The target is sirohydrochlorin cobaltochelatase from Pseudomonadota.

Target sequence: MSGVDGLRSLLILAHGSRREASNDEVRGLATAVAARMDGRYDRVGCAFLELAEPDIAAAIEREIEVGCDEIVCLPYFLSAGRHVAEDIPAIIEAARERHPGVRVSLERYLGAQNRLAALIADVVP

Starting antibody Fv, numbered sequentially along each chain: VH: QVQLVQSGAEVKKPGASVKVSCKASGYTSDSRPFHWVRQAPGQGLEWMGRIAPFVGIVKYAPRLQDRVTMTRDTSTSTVYMELSSLRSEDTAVYYCARNQLRGGAMAYWGQGTTVTVSS VL: DVVMTQSPLSLPVTLGQPASISCKSSQSLVKSKGSNFLNWFQQRPGQSPRRLIYEASNRDSGVPDRFSGSGSGTDFTLKISRVEAEDVGVYYCMQNLQMPETFGQGTRLEIK

The two are predicted to dock like this:
């Protein structure tokens, strides 16, 4: 438990793409999110399940290495396929087992958030 | 055992700046934060801020944020606190303190550095 | 800021008798997972502070078992079961849940 003393990290978890422009969009999103956090998180980054660096496990290890003792993971997915239901939870649980002194949490995927319906309503004509 | 050794006493005039160092002995791979806490003569303890040494990320007490700067040198396991625009009210003993891996804040304390601000 | 209020501010105690120090916070120090962000420190005359208790009730290594911490939320207590001459000093509670971290005013423990 970090309170004010430790570092708190947010990781936006994406699938990853062979199209690097797509991966750069996720990295840009992480930067934009960081600017809106008003100090709620000391670090905001992203990680990829496949095809792009850093992968999710490596990103978690890096955050721990730099001093984070709380890491919040948000799956950047619109629906609950196998990756959201199985693959990402397995990676998170493995990280918890390796680092029992660090709180690694997995939020509901973006598509399941209550505010998504309002966002869609706001952006369409 | 973690040992924290601070730089020596300082005498400064109003308007000057002071930079106090705190060197950790022991493990050089420890990324846990350092805190700075001060104590004016006859007074209680005031938290000034903390620095995460590997990445240089800081949090400062709002009362001091315009005048305090905390930095580090990871190659020497040393952190620094600089307080600018000194006033007589800044006369205090300045302590560094360090977190423990599995045990909350400020487990280890330096010996203190006396800073005297006088004309 | 979270205000930390200690009582008493001065605590004269007969050698060998118990002592009890109260610390109250202006806001709860418990997050949803149950950990209390409350710490106790001792400062002997002329010395640096020394942590005694972290997370309300966990005694640091090397701290005598006559020291114990208890409480949750907003009300916390440090107890010394039998005061010894070496216990003379000022005791501070401190919260590390919200920025800025804040200390109580201190309780000066003296032998009668």
């Amino acid at each position: 438990m970090s309170g004010v003393d430790g570092l708190r990290s947010l990781l936006i978890l994406a699938h990853g793409s062979r199209r690097e422009a797509s991966n750069d969009e996720v990295r840009g999103l992480a930067t934009a999110v960081a600017a809106r956090m008003d100090g709620r998180y000391d670090r905001v980054g992203c990680a990829f399940l496949e095809l792009a660096e850093p992968d999710i496990a490596a990103a978690i290890e890096r955050e721990i290495e730099v001093g984070c003792d709380e890491i919040v993971c948000l799956p950047y997915f619109l629906s609950a396929g196998r990756h959201v239901a199985e693959d990402i939870p397995a990676i998170i649980e493995a990280a918890r087992e390796r680092h029992p002194g660090v709180r690694v949490s997995l939020e509901r995927y973006l598509g399941a958030q209550n505010r998504l319906a309002a966002l869609i309503a706001d952006v369409v004509p | 055992q973690v040992q924290l050794v601070q730089s020596g006493a300082e005498v400064k005039k109003p308007g000057a700046s002071v930079k106090v160092s705190c060197k950790a002995s022991g493990y050089t791979s420890d990324s846990r934060p350092f805190h700075w806490v001060r104590q004016a003569p006859g007074q209680g303890l005031e938290w000034m801020g903390r620095i995460a040494p590997f990445v240089g990320i800081v949090k400062y007490a709002p009362r001091l944020q315009d005048r305090v700067t905390m930095t580090r040198d990871t190659s020497t396991s040393t952190v620094y606190m600089e307080l600018s625009s000194l006033r007589s009210e800044d006369t205090a003993v300045y302590y560094c303190a360090r977190n423990q891996l599995r045990g909350g804040a400020m487990a280890y304390w330096g010996q203190g550095t006396t800073v005297t601000v006088s004309s | 800021d979270v205000v930390m209020t200690q009582s008493p501010l001065s605590l004269p105690v007969t050698l060998g008798q118990p002592a009890s120090i109260s610390c109250k916070s202006s806001q709860s120090l418990v997050k949803s997972k149950g950990s209390n962000f409350l710490n106790w420190f001792q400062q002997r005359p002329g010395q640096s502070p020394r942590r005694l208790i972290y997370e309300a009730s966990n005694r640091d290594s090397g701290v005598p078992d006559r020291f114990s911490g208890s409480g949750s939320g907003t009300d916390f207590t440090l107890k010394i079961s039998r005061v010894e001459a070496e216990d003379v000093g000022v005791y501070y509670c401190m919260q590390n849940l919200q920025m800025p971290e804040t200390f109580g005013q201190g309780t000066r423990l003296e032998i009668k």

All structures and effects on binding described here are computed predictions, and none is a measurement.

## Mutant 1: light-chain F37→A

Light-chain F37, in CDR-L1, rests its ring against M1, S2 and G3 at the target's N-terminus. The F37→A mutant is predicted to engage the target far less strongly than the baseline, the best design so far, which here is the starting design.

No reliable bound arrangement emerges, so the alanine's contacts are unknown. A methyl group is probably too small to support this end of the target chain.

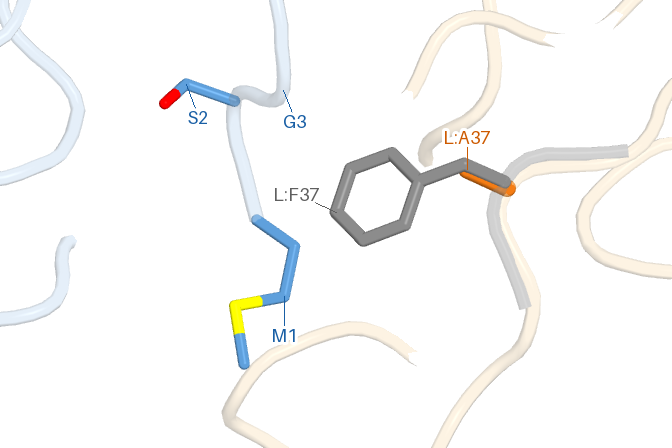
Light-chain F37→A laid onto the baseline pose, with the old side chain gray, the new one orange and target M1, S2 and G3 blue. Dashes in these pictures mark polar contacts in a single prediction; the description keeps to bonds found in a majority of the models.

## Mutant 2: heavy-chain R50→K, light-chain E101→H

Heavy-chain R50, in CDR-H2, hydrogen-bonds to the backbone of target D5 and G6 and forms a salt bridge with D42. Light-chain E101, in CDR-L3, lies against target V4 and the similarly charged D5. The pair is predicted to be a large regression from the baseline.

The modelled complex is too uncertain to read. Lysine keeps the charge but lacks arginine's broad array of hydrogen-bond donors, which may matter here, although the histidine could also be responsible.

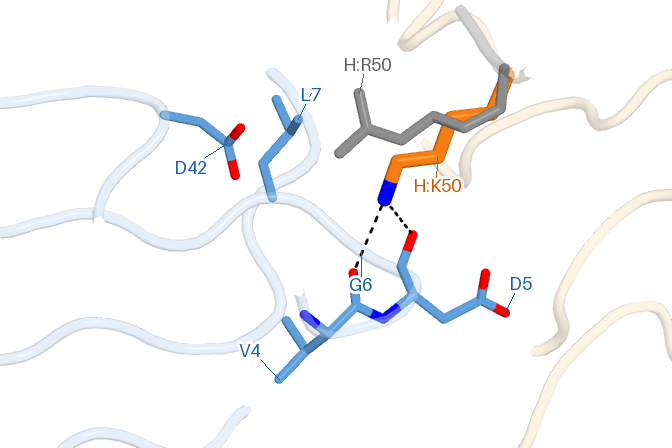
Heavy-chain R50→K with target D5, G6 and D42.

## Mutant 3: heavy-chain P33→R, light-chain L97→H

Heavy-chain P33, in CDR-H1, only grazes target D5, and light-chain L97, in CDR-L3, only grazes target V4. Together the substitutions sharply reduce predicted affinity.

The mutant cannot be placed with confidence, and such faint original contacts do not explain the loss. Proline may help shape its loop, or arginine may be too large for the space.

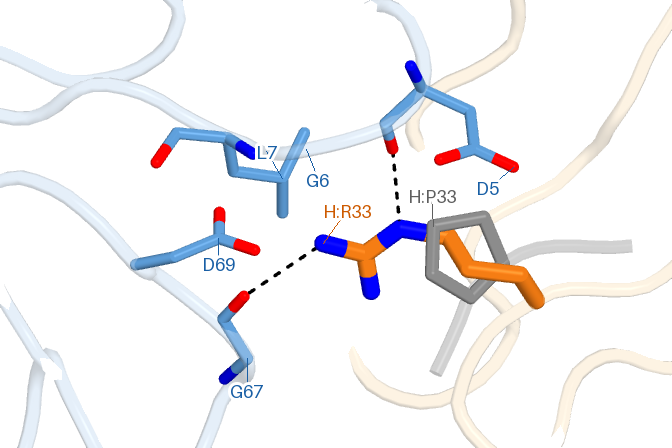
Heavy-chain P33→R with target D5, G6, L7, G67 and D69.

## Mutant 4: heavy-chain R50→V

Heavy-chain R50, the partner of target D5, G6 and D42, now changes alone. With R50→V in place, the target is expected to be engaged far worse than by the baseline.

There is no dependable structure to inspect, but valine's side chain can supply neither hydrogen bonds nor a salt bridge. The result suggests that arginine anchors this site, and it is consistent with the lysine mutant.

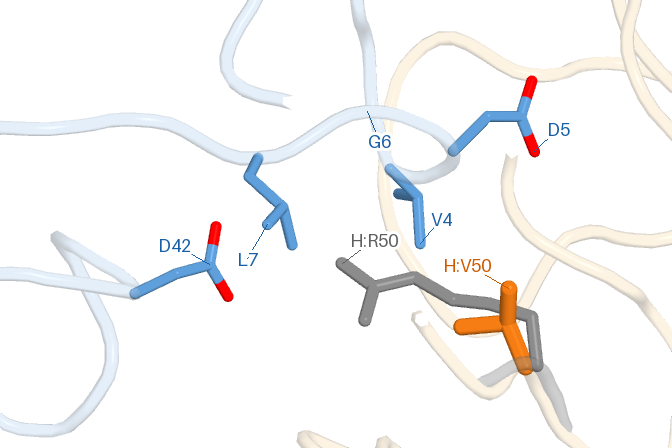
Heavy-chain R50→V laid onto the baseline pose, with target D5, G6 and D42.

## Mutant 5: light-chain M99→D

Light-chain M99, in CDR-L3, makes a nonpolar contact with target V4. M99→D greatly weakens predicted binding.

How this mutant would sit on the target is unresolved. Aspartate probably gives up the hydrophobic contact while bringing negative charge near target D5.

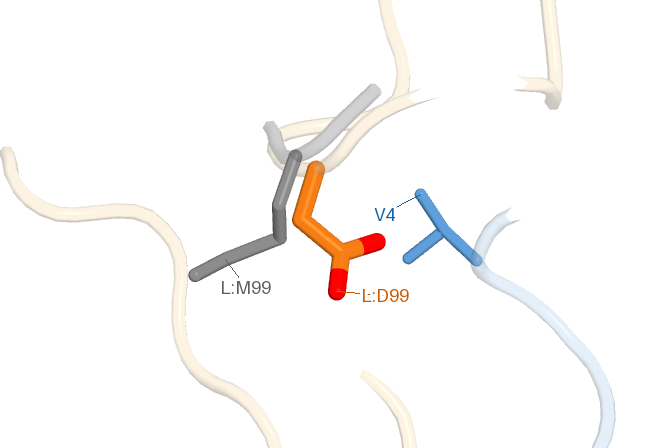
Light-chain M99→D laid onto the baseline pose, with target V4.

## Mutant 6: heavy-chain H35→N, light-chain M99→F

Heavy-chain H35, in CDR-H1, sits against target D5, while light-chain M99 meets the neighbouring V4. The double mutant is modelled as engaging the target far less strongly than the baseline.

Its contacts cannot be assigned reliably. A rigid ring may fit poorly where flexible methionine lay, or asparagine may cover D5 less well than histidine. The two effects cannot be separated.

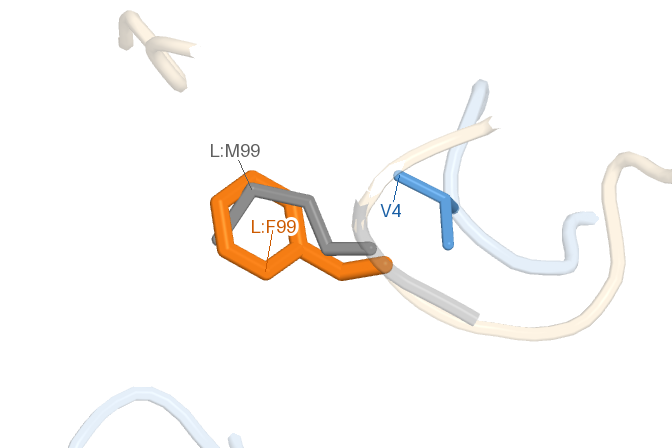
Light-chain M99→F laid onto the baseline pose, with target V4.

## Mutant 7: heavy-chain R102→G, light-chain E101→L

Heavy-chain R102, in CDR-H3, has no consistent contact with the target. Light-chain E101 touches target V4 and holds its negative charge close to D5. The prediction is a large improvement on the baseline, and both substitutions are carried forward.

The leucine lies against target D5, and the glycine brushes target M1 and G101. Heavy-chain H35 gains a hydrogen bond to the D5 backbone, and heavy-chain R32 now reaches target G67 and bonds to the I64 backbone. Heavy-chain I57 loses its contact with target L7. Relief of repulsion at D5 is a plausible explanation, though removing the bulky arginine may also help.

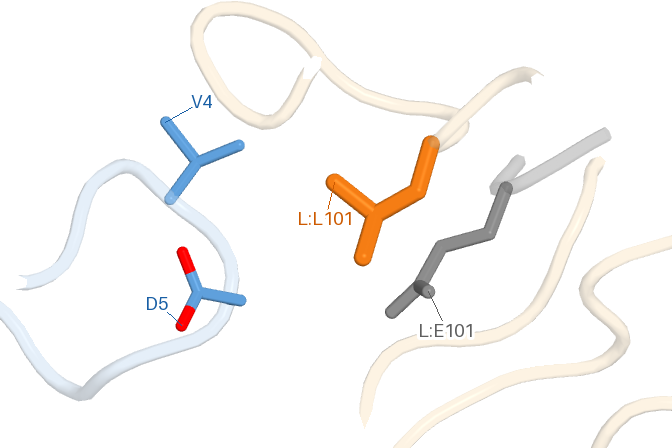
Light-chain E101→L with target V4 and D5.

## Mutant 8: heavy-chain S31→K, light-chain N96→D

Heavy-chain S31, in CDR-H1, meets the end of a target helix, touching V66 and bonding to the backbone of E65 and G67. Light-chain N96, in CDR-L3, hydrogen-bonds to target D5 and pairs backbone to backbone with V4. This mutant is computed to reduce affinity greatly.

The aspartate keeps the backbone bond but replaces the hydrogen bond to D5 with a meeting of like charges. The lysine spreads across target E65 to G67 and loses the G67 bond. Heavy-chain R32 and H35 also lose their newly gained hydrogen bonds. An acid beside D5 is the likelier cause, but it is not tested alone.

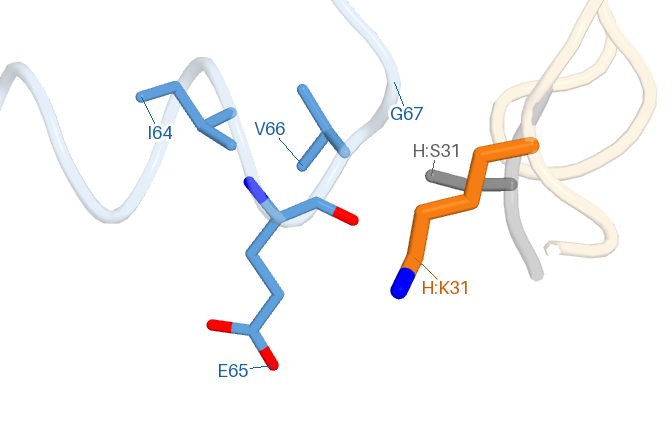
Heavy-chain S31→K with target E65, V66 and G67.

## Mutant 9: light-chain F37→M

In the current baseline, light-chain F37 covers target S2 and G3. With F37→M in place, the target is predicted to be engaged better, and this mutant becomes the baseline.

Methionine touches target M1, S2 and G3 only lightly, but light-chain K31 gains a hydrogen bond to the S2 backbone and a salt bridge with target E70. Read alongside the alanine mutant, this suggests that the position needs some bulk, and that a flexible side chain lets its neighbours settle better than a ring does.

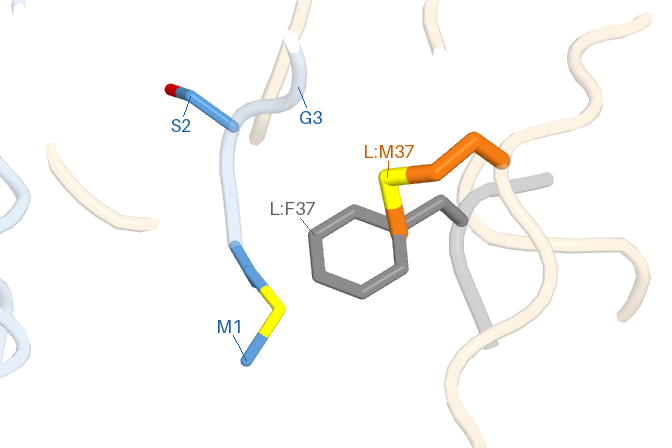
Light-chain F37→M with target M1, S2 and G3.

## Mutant 10: heavy-chain R32→Q

Heavy-chain R32, in CDR-H1, now leans on target G67 and hydrogen-bonds to its backbone. R32→Q leaves predicted binding about unchanged, and the baseline keeps arginine.

Glutamine preserves that hydrogen bond, although the packing goes and heavy-chain S31 loses its own bond to G67. In this setting, a neutral donor appears to serve about as well as a charged one.

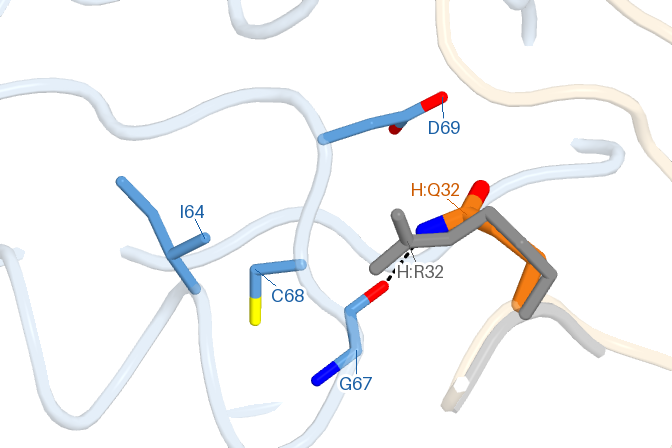
Heavy-chain R32→Q with target I64, G67, C68 and D69.

## Mutant 11: heavy-chain A105→Q, light-chain L97→I

Heavy-chain A105, in CDR-H3, sits against target D5, and light-chain L97 skims target V4. The mutant is expected to engage the target less strongly than the baseline.

Both new residues make the same contacts as the old ones, so the contacts do not explain the decline. Glutamine might crowd D5, or the branching of isoleucine might disturb CDR-L3.

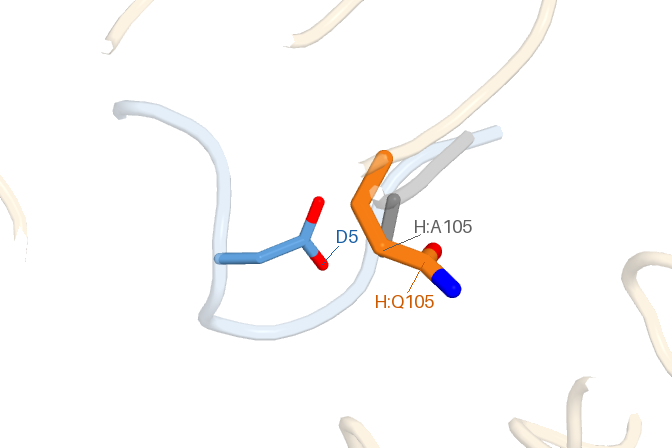
Heavy-chain A105→Q with target D5.

## Mutant 12: heavy-chain F54→N, light-chain L97→F

Heavy-chain F54, in CDR-H2, rests on target V66, while light-chain L97 has only its marginal contact with target V4. The computed result is a regression from the baseline.

The asparagine still meets V66 and adds a hydrogen bond to the target E65 backbone, while the new phenylalanine hardly reaches V4. Heavy-chain R32 gains a salt bridge with target D69, and light-chain S32 bonds to target R103 as light-chain K33 stops packing there. Extra polar contacts thus need not improve a design. They may fail to repay the loss of the aromatic ring over V66, or the light-chain substitution may carry its own cost.

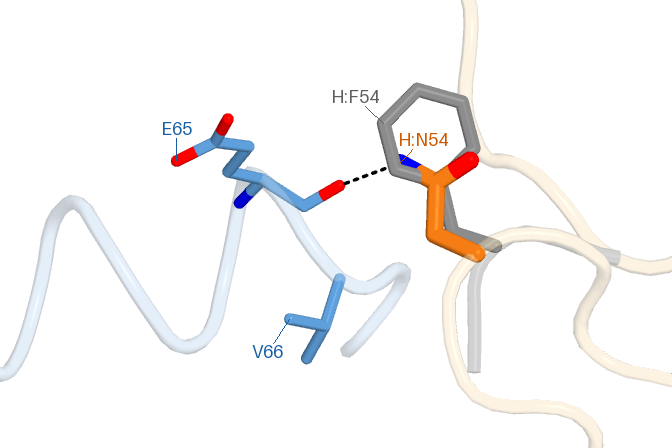
Heavy-chain F54→N with target E65 and V66.

## Mutant 13: heavy-chain S31→G, light-chain K33→I

Heavy-chain S31 touches target V66 and bonds to the E65 and G67 backbone. Light-chain K33, in CDR-L1, lies against target R103, another positive residue. The pair enhances predicted affinity, and both substitutions enter the baseline.

The glycine bonds backbone to backbone with E65, and the isoleucine makes no lasting target contact. Heavy-chain R32 gains a salt bridge with target D69, and heavy-chain F54 extends onto E65. Heavy-chain K59 and light-chain K31 lose their bonds to the backbone of target G39 and S2, respectively, and K31 is no longer close to R103. Less repulsion around R103 and a closer fit at the helix end could both contribute.

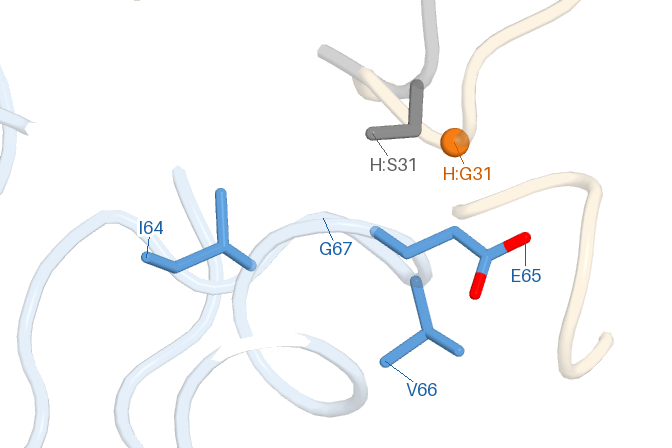
Heavy-chain S31→G with target E65, V66 and G67.

## Mutant 14: heavy-chain V55→F, light-chain K31→R

Heavy-chain V55, in CDR-H2, contacts target V66. Light-chain K31, in CDR-L1, lies along target M1 and forms a salt bridge with E70. With both substitutions in place, modelled engagement is far worse than for the baseline.

The phenylalanine reaches target R43 as well as V66. The arginine bonds to the target S2 backbone, but gives up E70 and approaches the positive R103. Heavy-chain I57 regains target L7, while heavy-chain H35 loses its bond to D5, and heavy-chain R50 loses its bond to V4 and its packing against D5. The larger residues may shift the binder and loosen its hold on the N-terminal loop.

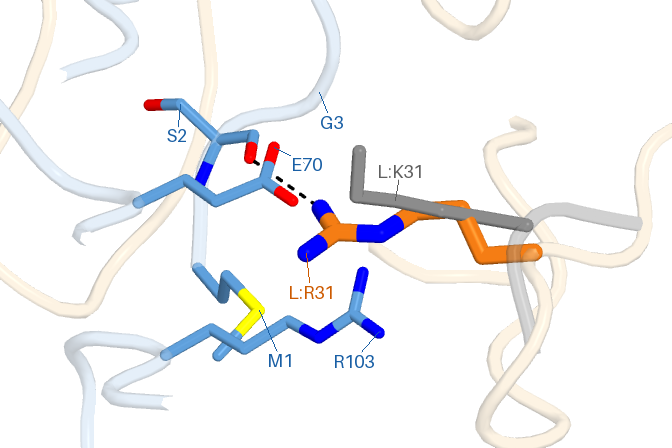
Light-chain K31→R with target M1, S2, E70 and R103.

## The resulting design

The best design overall is mutant 13, which carries heavy-chain S31→G and R102→G with light-chain K33→I, F37→M and E101→L. Its interface is modelled with confidence, and it is predicted to bind far better than the starting design.

Final sequence: VH: QVQLVQSGAEVKKPGASVKVSCKASGYTSDGRPFHWVRQAPGQGLEWMGRIAPFVGIVKYAPRLQDRVTMTRDTSTSTVYMELSSLRSEDTAVYYCARNQLGGGAMAYWGQGTTVTVSS VL: DVVMTQSPLSLPVTLGQPASISCKSSQSLVKSIGSNMLNWFQQRPGQSPRRLIYEASNRDSGVPDRFSGSGSGTDFTLKISRVEAEDVGVYYCMQNLQMPLTFGQGTRLEIK

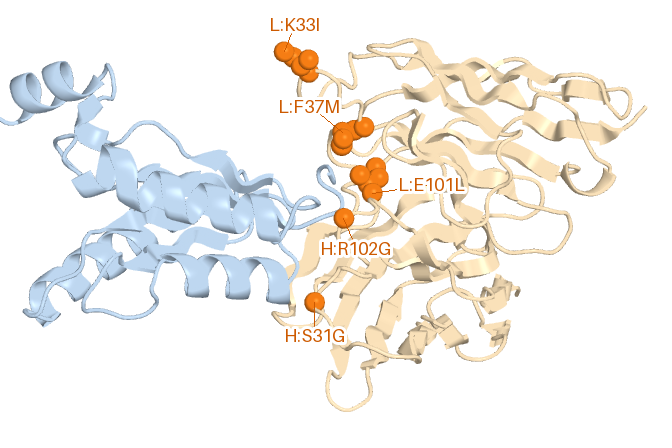
The whole final complex, with the target pale blue, the binder pale orange and side chains that differ from the start as orange spheres.

The predictions favor a binder that encloses the target's N-terminal loop around V4 and D5. Heavy-chain R50 appears to need arginine to bond with that backbone while pairing with target D42. Heavy-chain H35 and N99 and light-chain N96 supply hydrogen bonds to D5, flanked by the small heavy-chain A105 and the uncharged light-chain L101. Flexible, nonpolar methionines suit light-chain positions 37 and 99, against target G3 and V4.

At the target's helix end, the favored design places hydrophobic heavy-chain F54 and V55 over V66, with glycine at heavy-chain position 31 and a hydrogen-bond donor at 32. Light-chain K31 pairs with target E70.

The predictions argue most directly against valine at heavy-chain 50, alanine at light-chain 37 and aspartate at light-chain 99. With less certainty, because those substitutions come in pairs, they also argue against acids beside target D5, positive charge beside target R103, and added bulk at heavy-chain positions 33, 55 and 105.